A methionine on a target helix, with a lysine about a turn away, marks this site on an odorant binding protein from Liriomyza. The binder is a nanobody. All structures here are modeled, so every effect on binding is a prediction.

Target sequence: MKFITFLLCAGAALAFVQCQDMPEKMKAIKEACQVESRASEDDIKAIAQGMPATSREGKCYHACFMKKLEVLSESGKLDAVKTKAFVSTLSQGNDLTTFMDIIDNCAPIEVEANHCEAASQYADCFTTMAKDKGVKLPRL

Starting nanobody: EVQLVESGGGLVQAGGSLRLFCAASGFPFEYAEMAWLRQAPGKRREWVALIDVDDNTKYADSVKDRFTISRDNAKNTVSLQMNSLKPEDTAIYFCARVLLDIPDLWGQGTQVTVSS

Backbone model:
């Protein structure tokens, strides 16, 4: 048994989120970001398959998603520590070491002030380096 | 294999102290946010304490100033020091890895029983 879903945790001082499971949280994030960005279903499907966003709406969907995962900060910069935390739950072994290196190389790149474009630039960096290193990026 | 193993539980009198330990393996512990949760008989599992990667901590109001969470990245361990224990602290205590405020990995738990 991997994890147990707990809904509606009683009265703790800690956040309501502790009653939610990860698939439920991902669905909520996807829905919120689809509404916010107005991205088409084709854009969302392409991004889910690791393809680059080509429309403004698709780029803004990706930026929204990255912000809700906390991997893109409110300043529009990649958060390397939180990105590493996230990929650590998705990968093991040599692939994980490779992803750590990719994050370290991509986090300091210069990106545009527009957060939708910045997210796209980080995604392109990840995709390019993953291809160069012969690994598949974990799907979110 | 990715796992968390709790230890240090037991029977203690009210007003006493106990220290719980959690050994983590199979993932890069230094990047993980960690927590202790507990479940009393017939109750829902509740958060007790949280520690992030920079050692910032957060506590449930019911244990604040009595419990201290700490981590040791060199040993891949999380600890919970429990002081001034009350019968209400009786529960199974679980160590958890947390992502986006959701526990996505935890162990079998360790029983803490506080007698009056």

Numbering runs sequentially along each chain, without an antibody scheme. Every change is in the binder, and each round is compared with the best design so far, which stays in place unless changes are explicitly kept.

## Round 1

Problem: What does Tyr31Arg/Asp104Met do in CDR1 and CDR3?

Solution: It is predicted to be strongly deleterious, leaving no reliable pose. Binder Tyr31 lay against target Lys84, Ala85 and Met100, while binder Asp104 only grazed target Thr89. Arginine may be repelled by Lys84, though either change could be responsible.

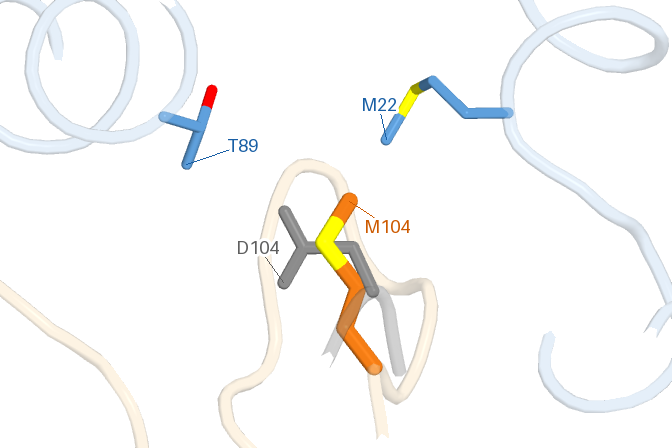
Asp104Met overlaid on the earlier pose near target Met22 and Thr89, with the old side chain gray, the new orange and target residues blue. Throughout, dashed lines are the polar contacts of just the one model drawn; the description keeps to bonds found in a majority of the models.

## Round 2

Problem: How does Tyr31Glu/Leu100Lys/Asp101Ser fare?

Solution: The predicted effect is strongly deleterious, with no dependable placement. Binder Leu100 rested against target Lys25, Leu69 and Glu70; binder Asp101 had no stable partner. Charged groups replace both a ring and a leucine, plausibly spoiling nonpolar packing.

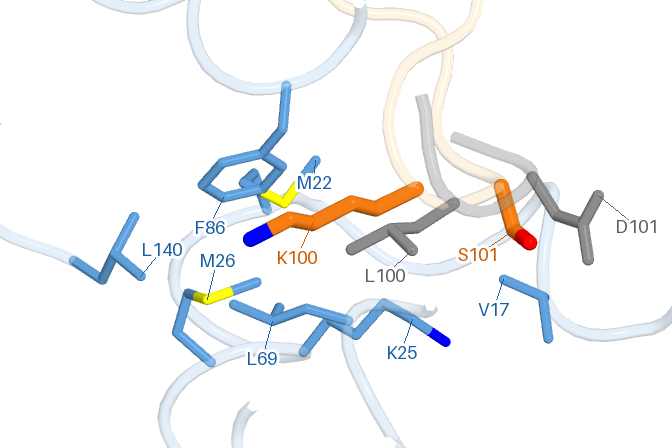
Leu100Lys/Asp101Ser overlaid on the earlier pose near target Met22, Lys25 and Leu69.

## Round 3

Problem: What follows from Val53Ile/Arg97Thr/Ile102Arg, spanning CDR2 and CDR3?

Solution: The set is predicted to be strongly deleterious, and the pose becomes uncertain. Binder Val53 brushed target Val81, binder Arg97 met target Thr89, and binder Ile102 covered target Asp21, Met22 and Lys25. Arginine may fit that last patch poorly despite the nearby acid.

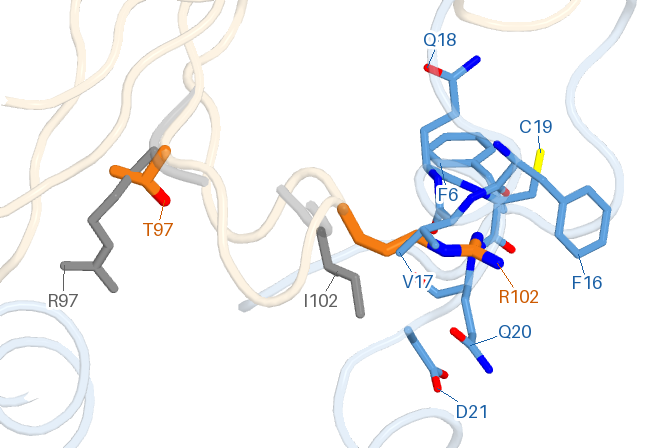
Ile102Arg/Arg97Thr overlaid on the earlier pose near target Gln18, Gln20 and Asp21.

## Round 4

Problem: What does Leu99Met alone do in CDR3?

Solution: It is predicted to be beneficial and is kept. The pose shifts, yet methionine touches the same target residues as leucine: Met22, Ala85, Phe86 and Thr89. Its flexible, unbranched chain may settle better into this largely hydrophobic patch.

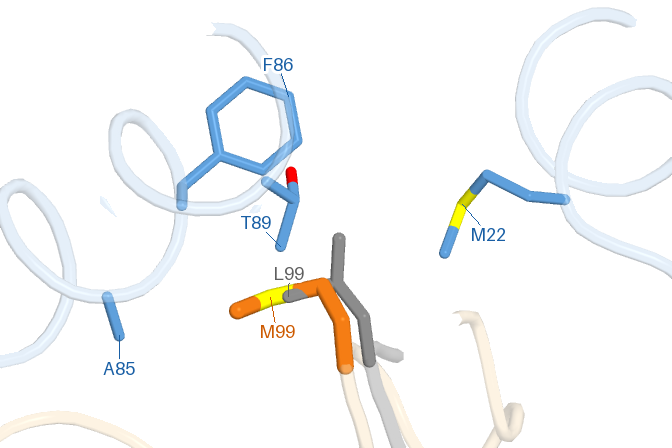
Leu99Met beside target Met22, Ala85, Phe86 and Thr89.

## Round 5

Problem: How does CDR1 respond to Pro28Leu/Tyr31Met?

Solution: The prediction is strongly deleterious, without a credible pose. Binder Pro28 sat against target Ser88 and Leu96, and binder Tyr31 had come to hydrogen-bond with target Lys84. Methionine cannot replace that bond well, and losing proline may loosen the loop.

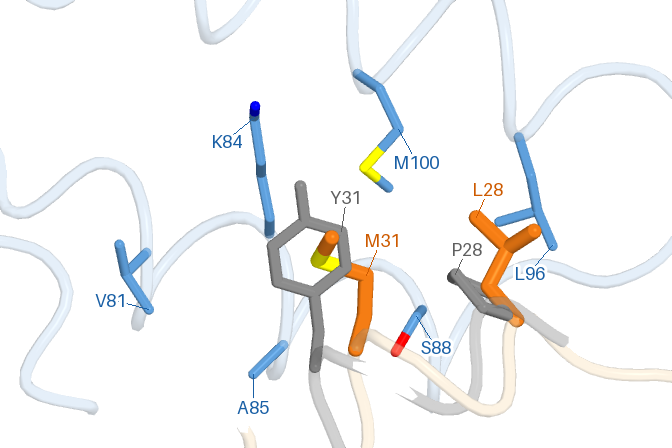
Tyr31Met/Pro28Leu among target Lys84, Ala85, Ser88 and Leu96.

## Round 6

Problem: What comes of Met99Leu/Asp101Gly?

Solution: This pair is predicted to be deleterious. In a shifted pose, binder Leu99 retains target Met22, Phe86 and Thr89 but loses Ala85. Binder position 101 has no lasting contact either way. This agrees with round 4, although glycine may contribute.

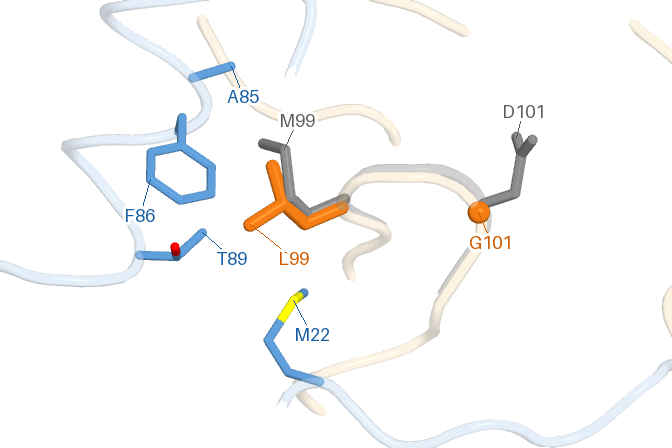
Met99Leu/Asp101Gly near target Met22, Ala85, Phe86 and Thr89.

## Round 7

Problem: What is the effect of Leu100Met/Ile102Val?

Solution: It is predicted to be deleterious. As the pose moves, the new methionine trades target Glu70 for Met22 and a backbone hydrogen bond to Lys25. The shorter valine loses target Gln20 and Lys25, and binder Arg44 leaves target Phe16. The gains apparently fail to offset the losses.

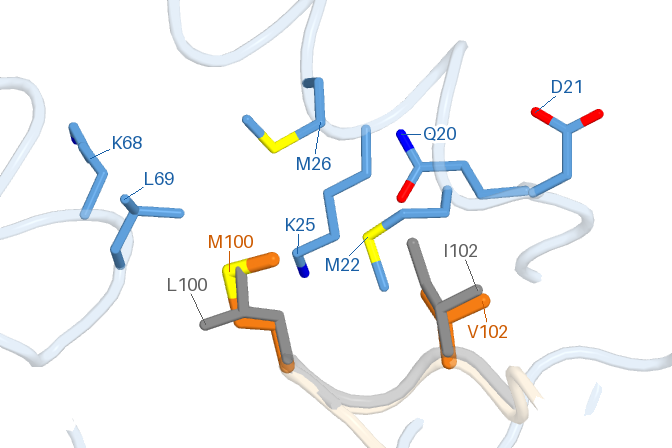
Leu100Met/Ile102Val near target Gln20, Met22, Lys25 and Leu69.

## Round 8

Problem: How does Leu100Gly fare by itself?

Solution: This single change is predicted to be strongly deleterious, and no trustworthy pose remains. Glycine has no side chain to lay against target Lys25, Leu69 and Glu70. Lost packing, perhaps with added loop flexibility, is the likely cause.

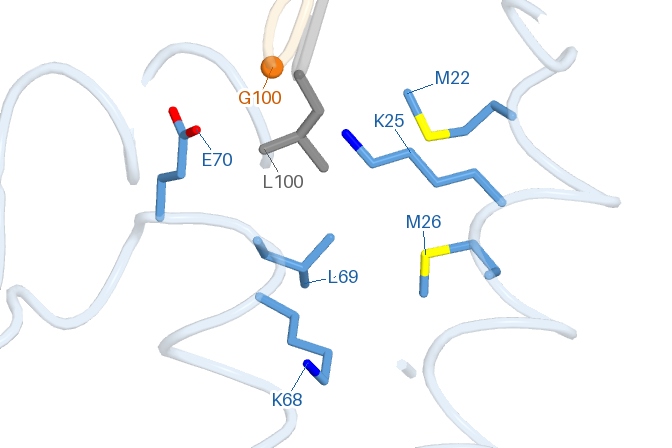
Leu100Gly beside target Lys25, Leu69 and Glu70.

## Round 9

Problem: What does Tyr31Thr/Arg97Tyr do?

Solution: The pair is predicted to be strongly deleterious, with the placement unresolved. Threonine is probably too short to reproduce tyrosine's contacts with target Lys84 and Ala85. The ring replacing binder Arg97 might also crowd target Thr89.

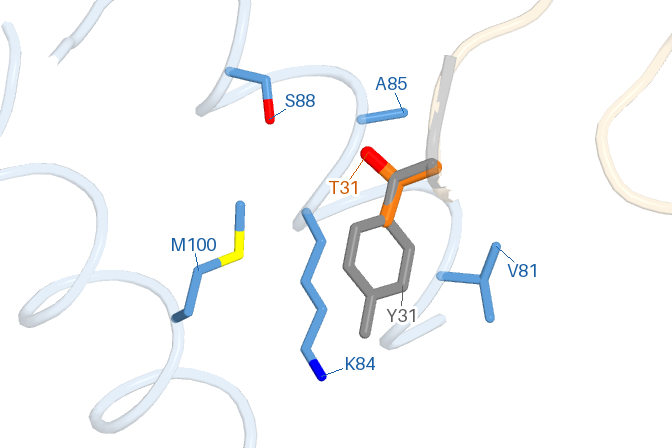
Tyr31Thr overlaid on the earlier pose near target Lys84 and Ala85.

## Round 10

Problem: What follows from Tyr31Lys/Met99Leu/Ile102Ser?

Solution: A strongly deleterious effect is predicted, with no reliable pose. Lysine would bring like charge toward target Lys84, and serine offers little to cover target Met22. Leucine at binder position 99 supported a pose earlier, so it probably cannot explain this alone.

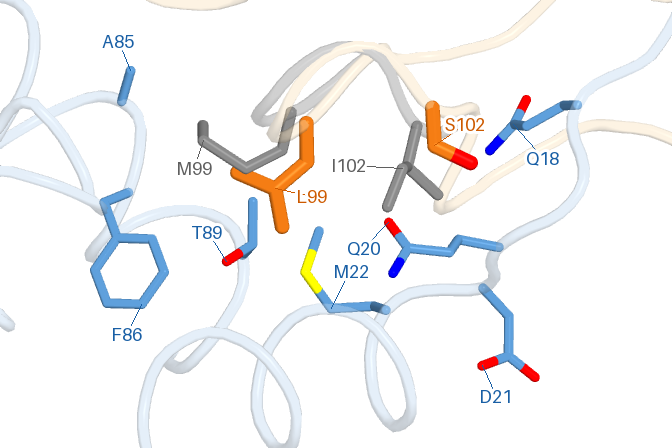
Met99Leu/Ile102Ser overlaid on the earlier pose near target Asp21, Met22 and Phe86.

## Round 11

Problem: How does CDR2 respond to Asn56Ser?

Solution: The change is predicted to be neutral and is set aside. Neither small polar residue holds a target contact. Binder Arg44 loses target Phe16 without apparent cost, suggesting that contact matters little.

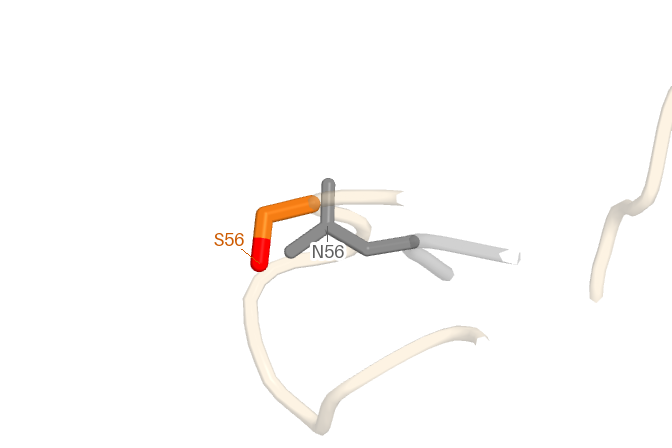
Asn56Ser, with no target residue close enough to draw.

## Round 12

Problem: What comes of Arg97Phe/Ile102Tyr?

Solution: Together they are predicted to be strongly deleterious, leaving the pose in doubt. Binder Arg97 adjoined target Thr89, and binder Ile102 fitted against target Gln20, Asp21, Met22 and Lys25. Rigid rings may not suit these spaces.

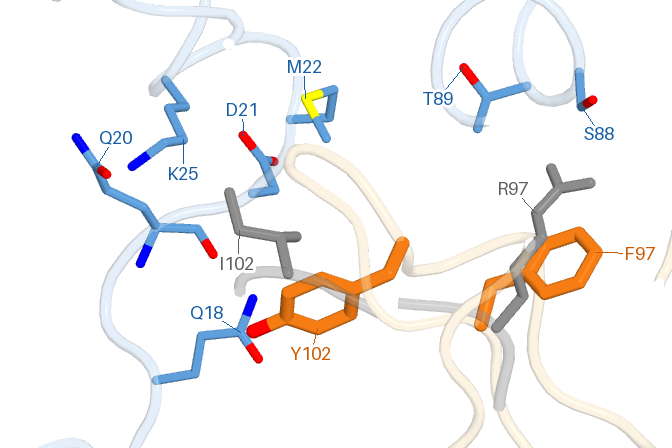
Ile102Tyr/Arg97Phe overlaid on the earlier pose near target Asp21, Met22, Lys25 and Thr89.

## Round 13

Problem: How does Val53Thr/Asp55Gly/Asp104Glu fare?

Solution: The set is predicted to be beneficial, and all three are kept. Binder Glu104 rests against target Thr89, which the shorter aspartate only skimmed. Binder Thr53 loses valine's faint contact with target Val81, and position 55 stays unengaged. Glutamate's reach may help, but no variant isolates it.

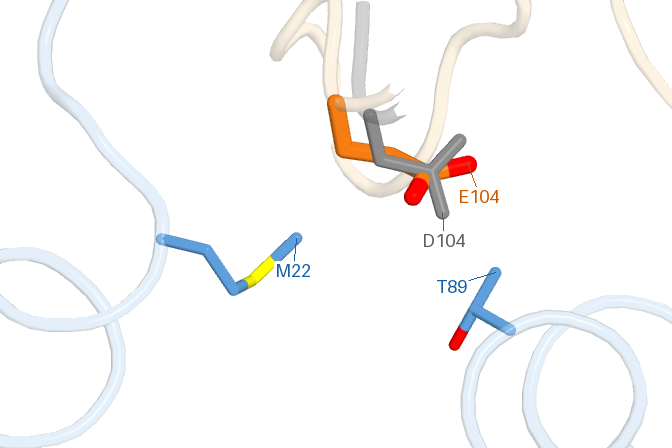
Asp104Glu beside target Met22 and Thr89.

## Round 14

Problem: What is the effect of Tyr31Lys/Leu50Ser/Asp101Ser?

Solution: The predicted result is strongly deleterious, without a dependable pose. Tyrosine's ring and hydroxyl again disappear from beside target Lys84. Binder Asp101 had by now reached target Lys2 and hydrogen-bonded to Thr5, so replacing it may also cost something. Binder Leu50 had no regular partner.

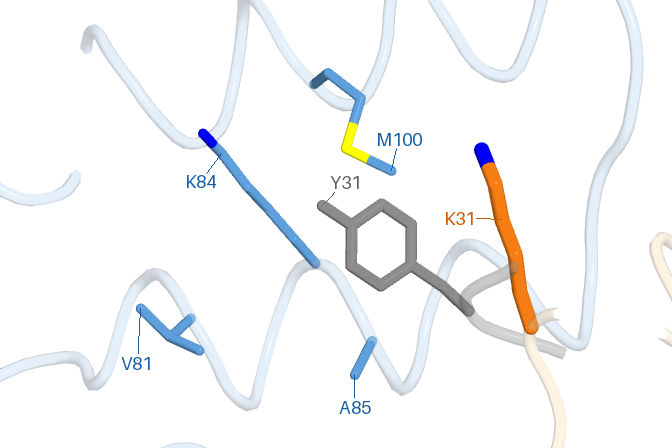
Tyr31Lys near target Val81, Lys84 and Ala85.

## Round 15

Problem: What does Tyr59His/Glu104Arg do?

Solution: It is predicted to be strongly deleterious, and no convincing pose emerges. Binder Tyr59 in CDR2 had no stable target contact, whereas binder Glu104 lay against target Thr89. That makes the bulkier, oppositely charged arginine the likelier cause.

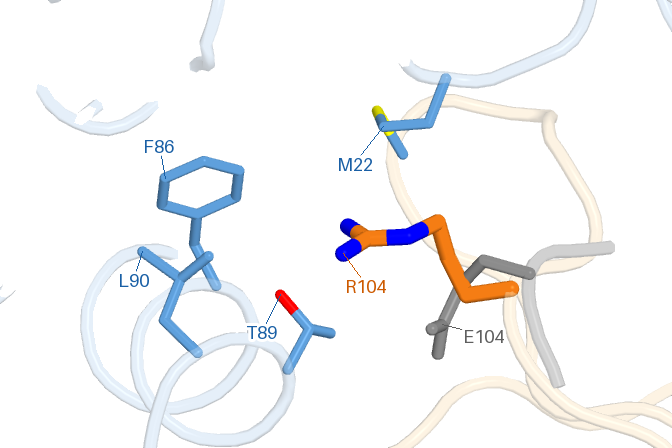
Glu104Arg overlaid on the earlier pose near target Met22, Phe86 and Thr89.

## Round 16

Problem: What follows from Glu33Ile/Ile102Asn, in CDR1 and CDR3?

Solution: These changes are predicted to be strongly deleterious. Binder position 33 loses its salt bridge to target Lys2, and polar Asn102 leaves target Asp21, Met22 and Lys25, merely brushing Gln18, Cys19 and Gln20. In the shifted pose, binder Tyr31 gains target Met100 but loses its bond to Lys84, while binder Val2 and Pro28 also lose contacts.

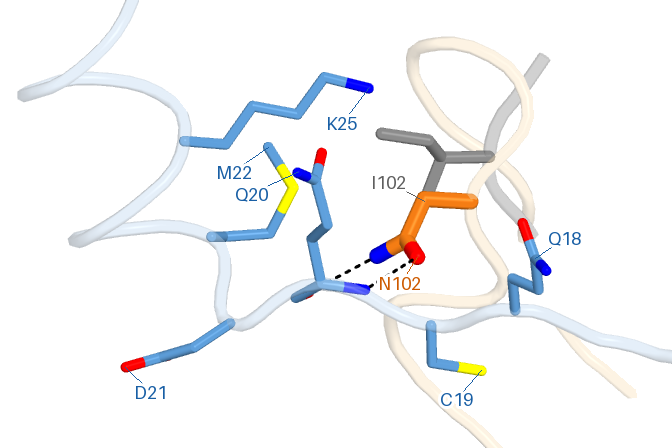
Ile102Asn near target Gln18, Gln20, Met22 and Lys25.

## Round 17

Problem: How does Ala32His/Tyr59Ile fare?

Solution: The pair is predicted to be beneficial, and both are kept. Where alanine made no steady contact, binder His32 reaches target Ala85 and hydrogen-bonds to Ser88. Binder Arg97, Met99 and Glu104 all release target Thr89. Histidine plausibly drives the gain, but Ile59, though unengaged, cannot be excluded.

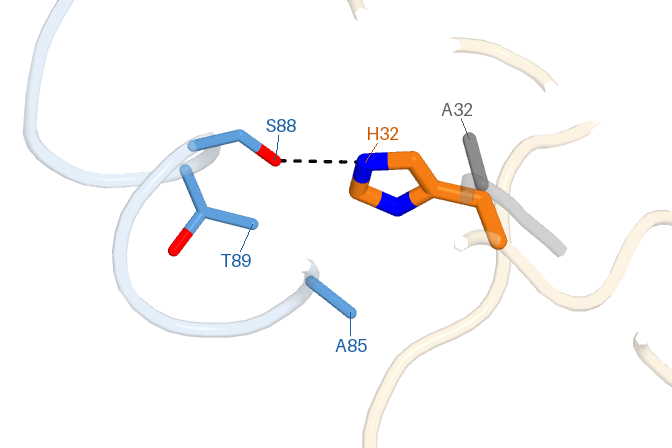
Ala32His beside target Ala85, Ser88 and Thr89.

## Round 18

Problem: What comes of Tyr31Arg/Leu50Ser?

Solution: The prediction is strongly deleterious, with no reliable placement. Binder Tyr31 covered target Val81, Lys84 and Ala85 and hydrogen-bonded to Lys84, a combination arginine probably cannot match. Binder Leu50 lacked a target partner, but serine there might disturb the nanobody itself.

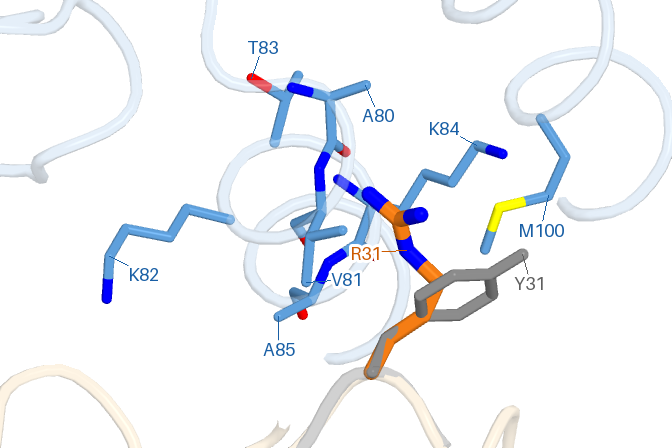
Tyr31Arg overlaid on the earlier pose near target Val81, Lys84 and Ala85.

## What the predictions favor

The best design overall comes from round 17 and carries Ala32His/Val53Thr/Asp55Gly/Tyr59Ile/Leu99Met/Asp104Glu. It is predicted to be far better than the start, with a confidently modeled interface.

Final nanobody: EVQLVESGGGLVQAGGSLRLFCAASGFPFEYHEMAWLRQAPGKRREWVALIDTDGNTKIADSVKDRFTISRDNAKNTVSLQMNSLKPEDTAIYFCARVMLDIPELWGQGTQVTVSS

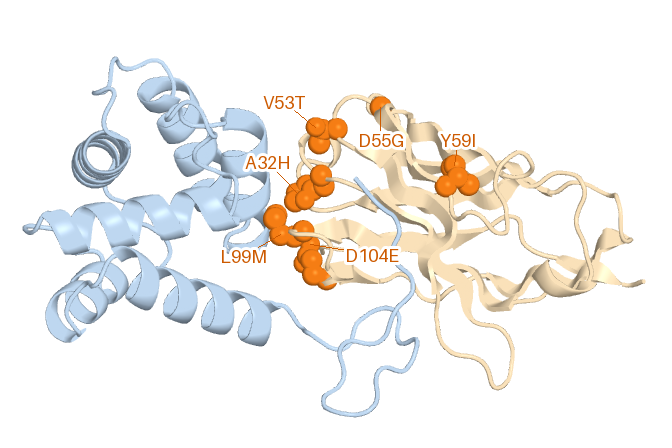
The whole final complex, target pale blue and binder pale orange, with side chains that differ from the start as orange spheres.

Around target Met22 and Lys25, the predictions favor sizeable aliphatic side chains in CDR3: flexible Met99, which also reaches target Ala85; Leu100, extending to target Leu69; and Ile102. Binder Glu104 ends up against target Met22 too, while contact with target Thr89 appears dispensable.

Along the target helix from Val81 to Ser88, they favor rings that both pack and hydrogen-bond: binder Tyr31 at target Lys84, and binder His32 at target Ser88. Binder Pro28 against target Leu96 and Met100, and binder Thr53 against target Val81, add support.

The predictions argue most directly against stripping the side chain from binder position 100. They also discourage replacing binder Tyr31, Arg97 or Ile102, or placing arginine at 104, although those changes were tried only in combinations.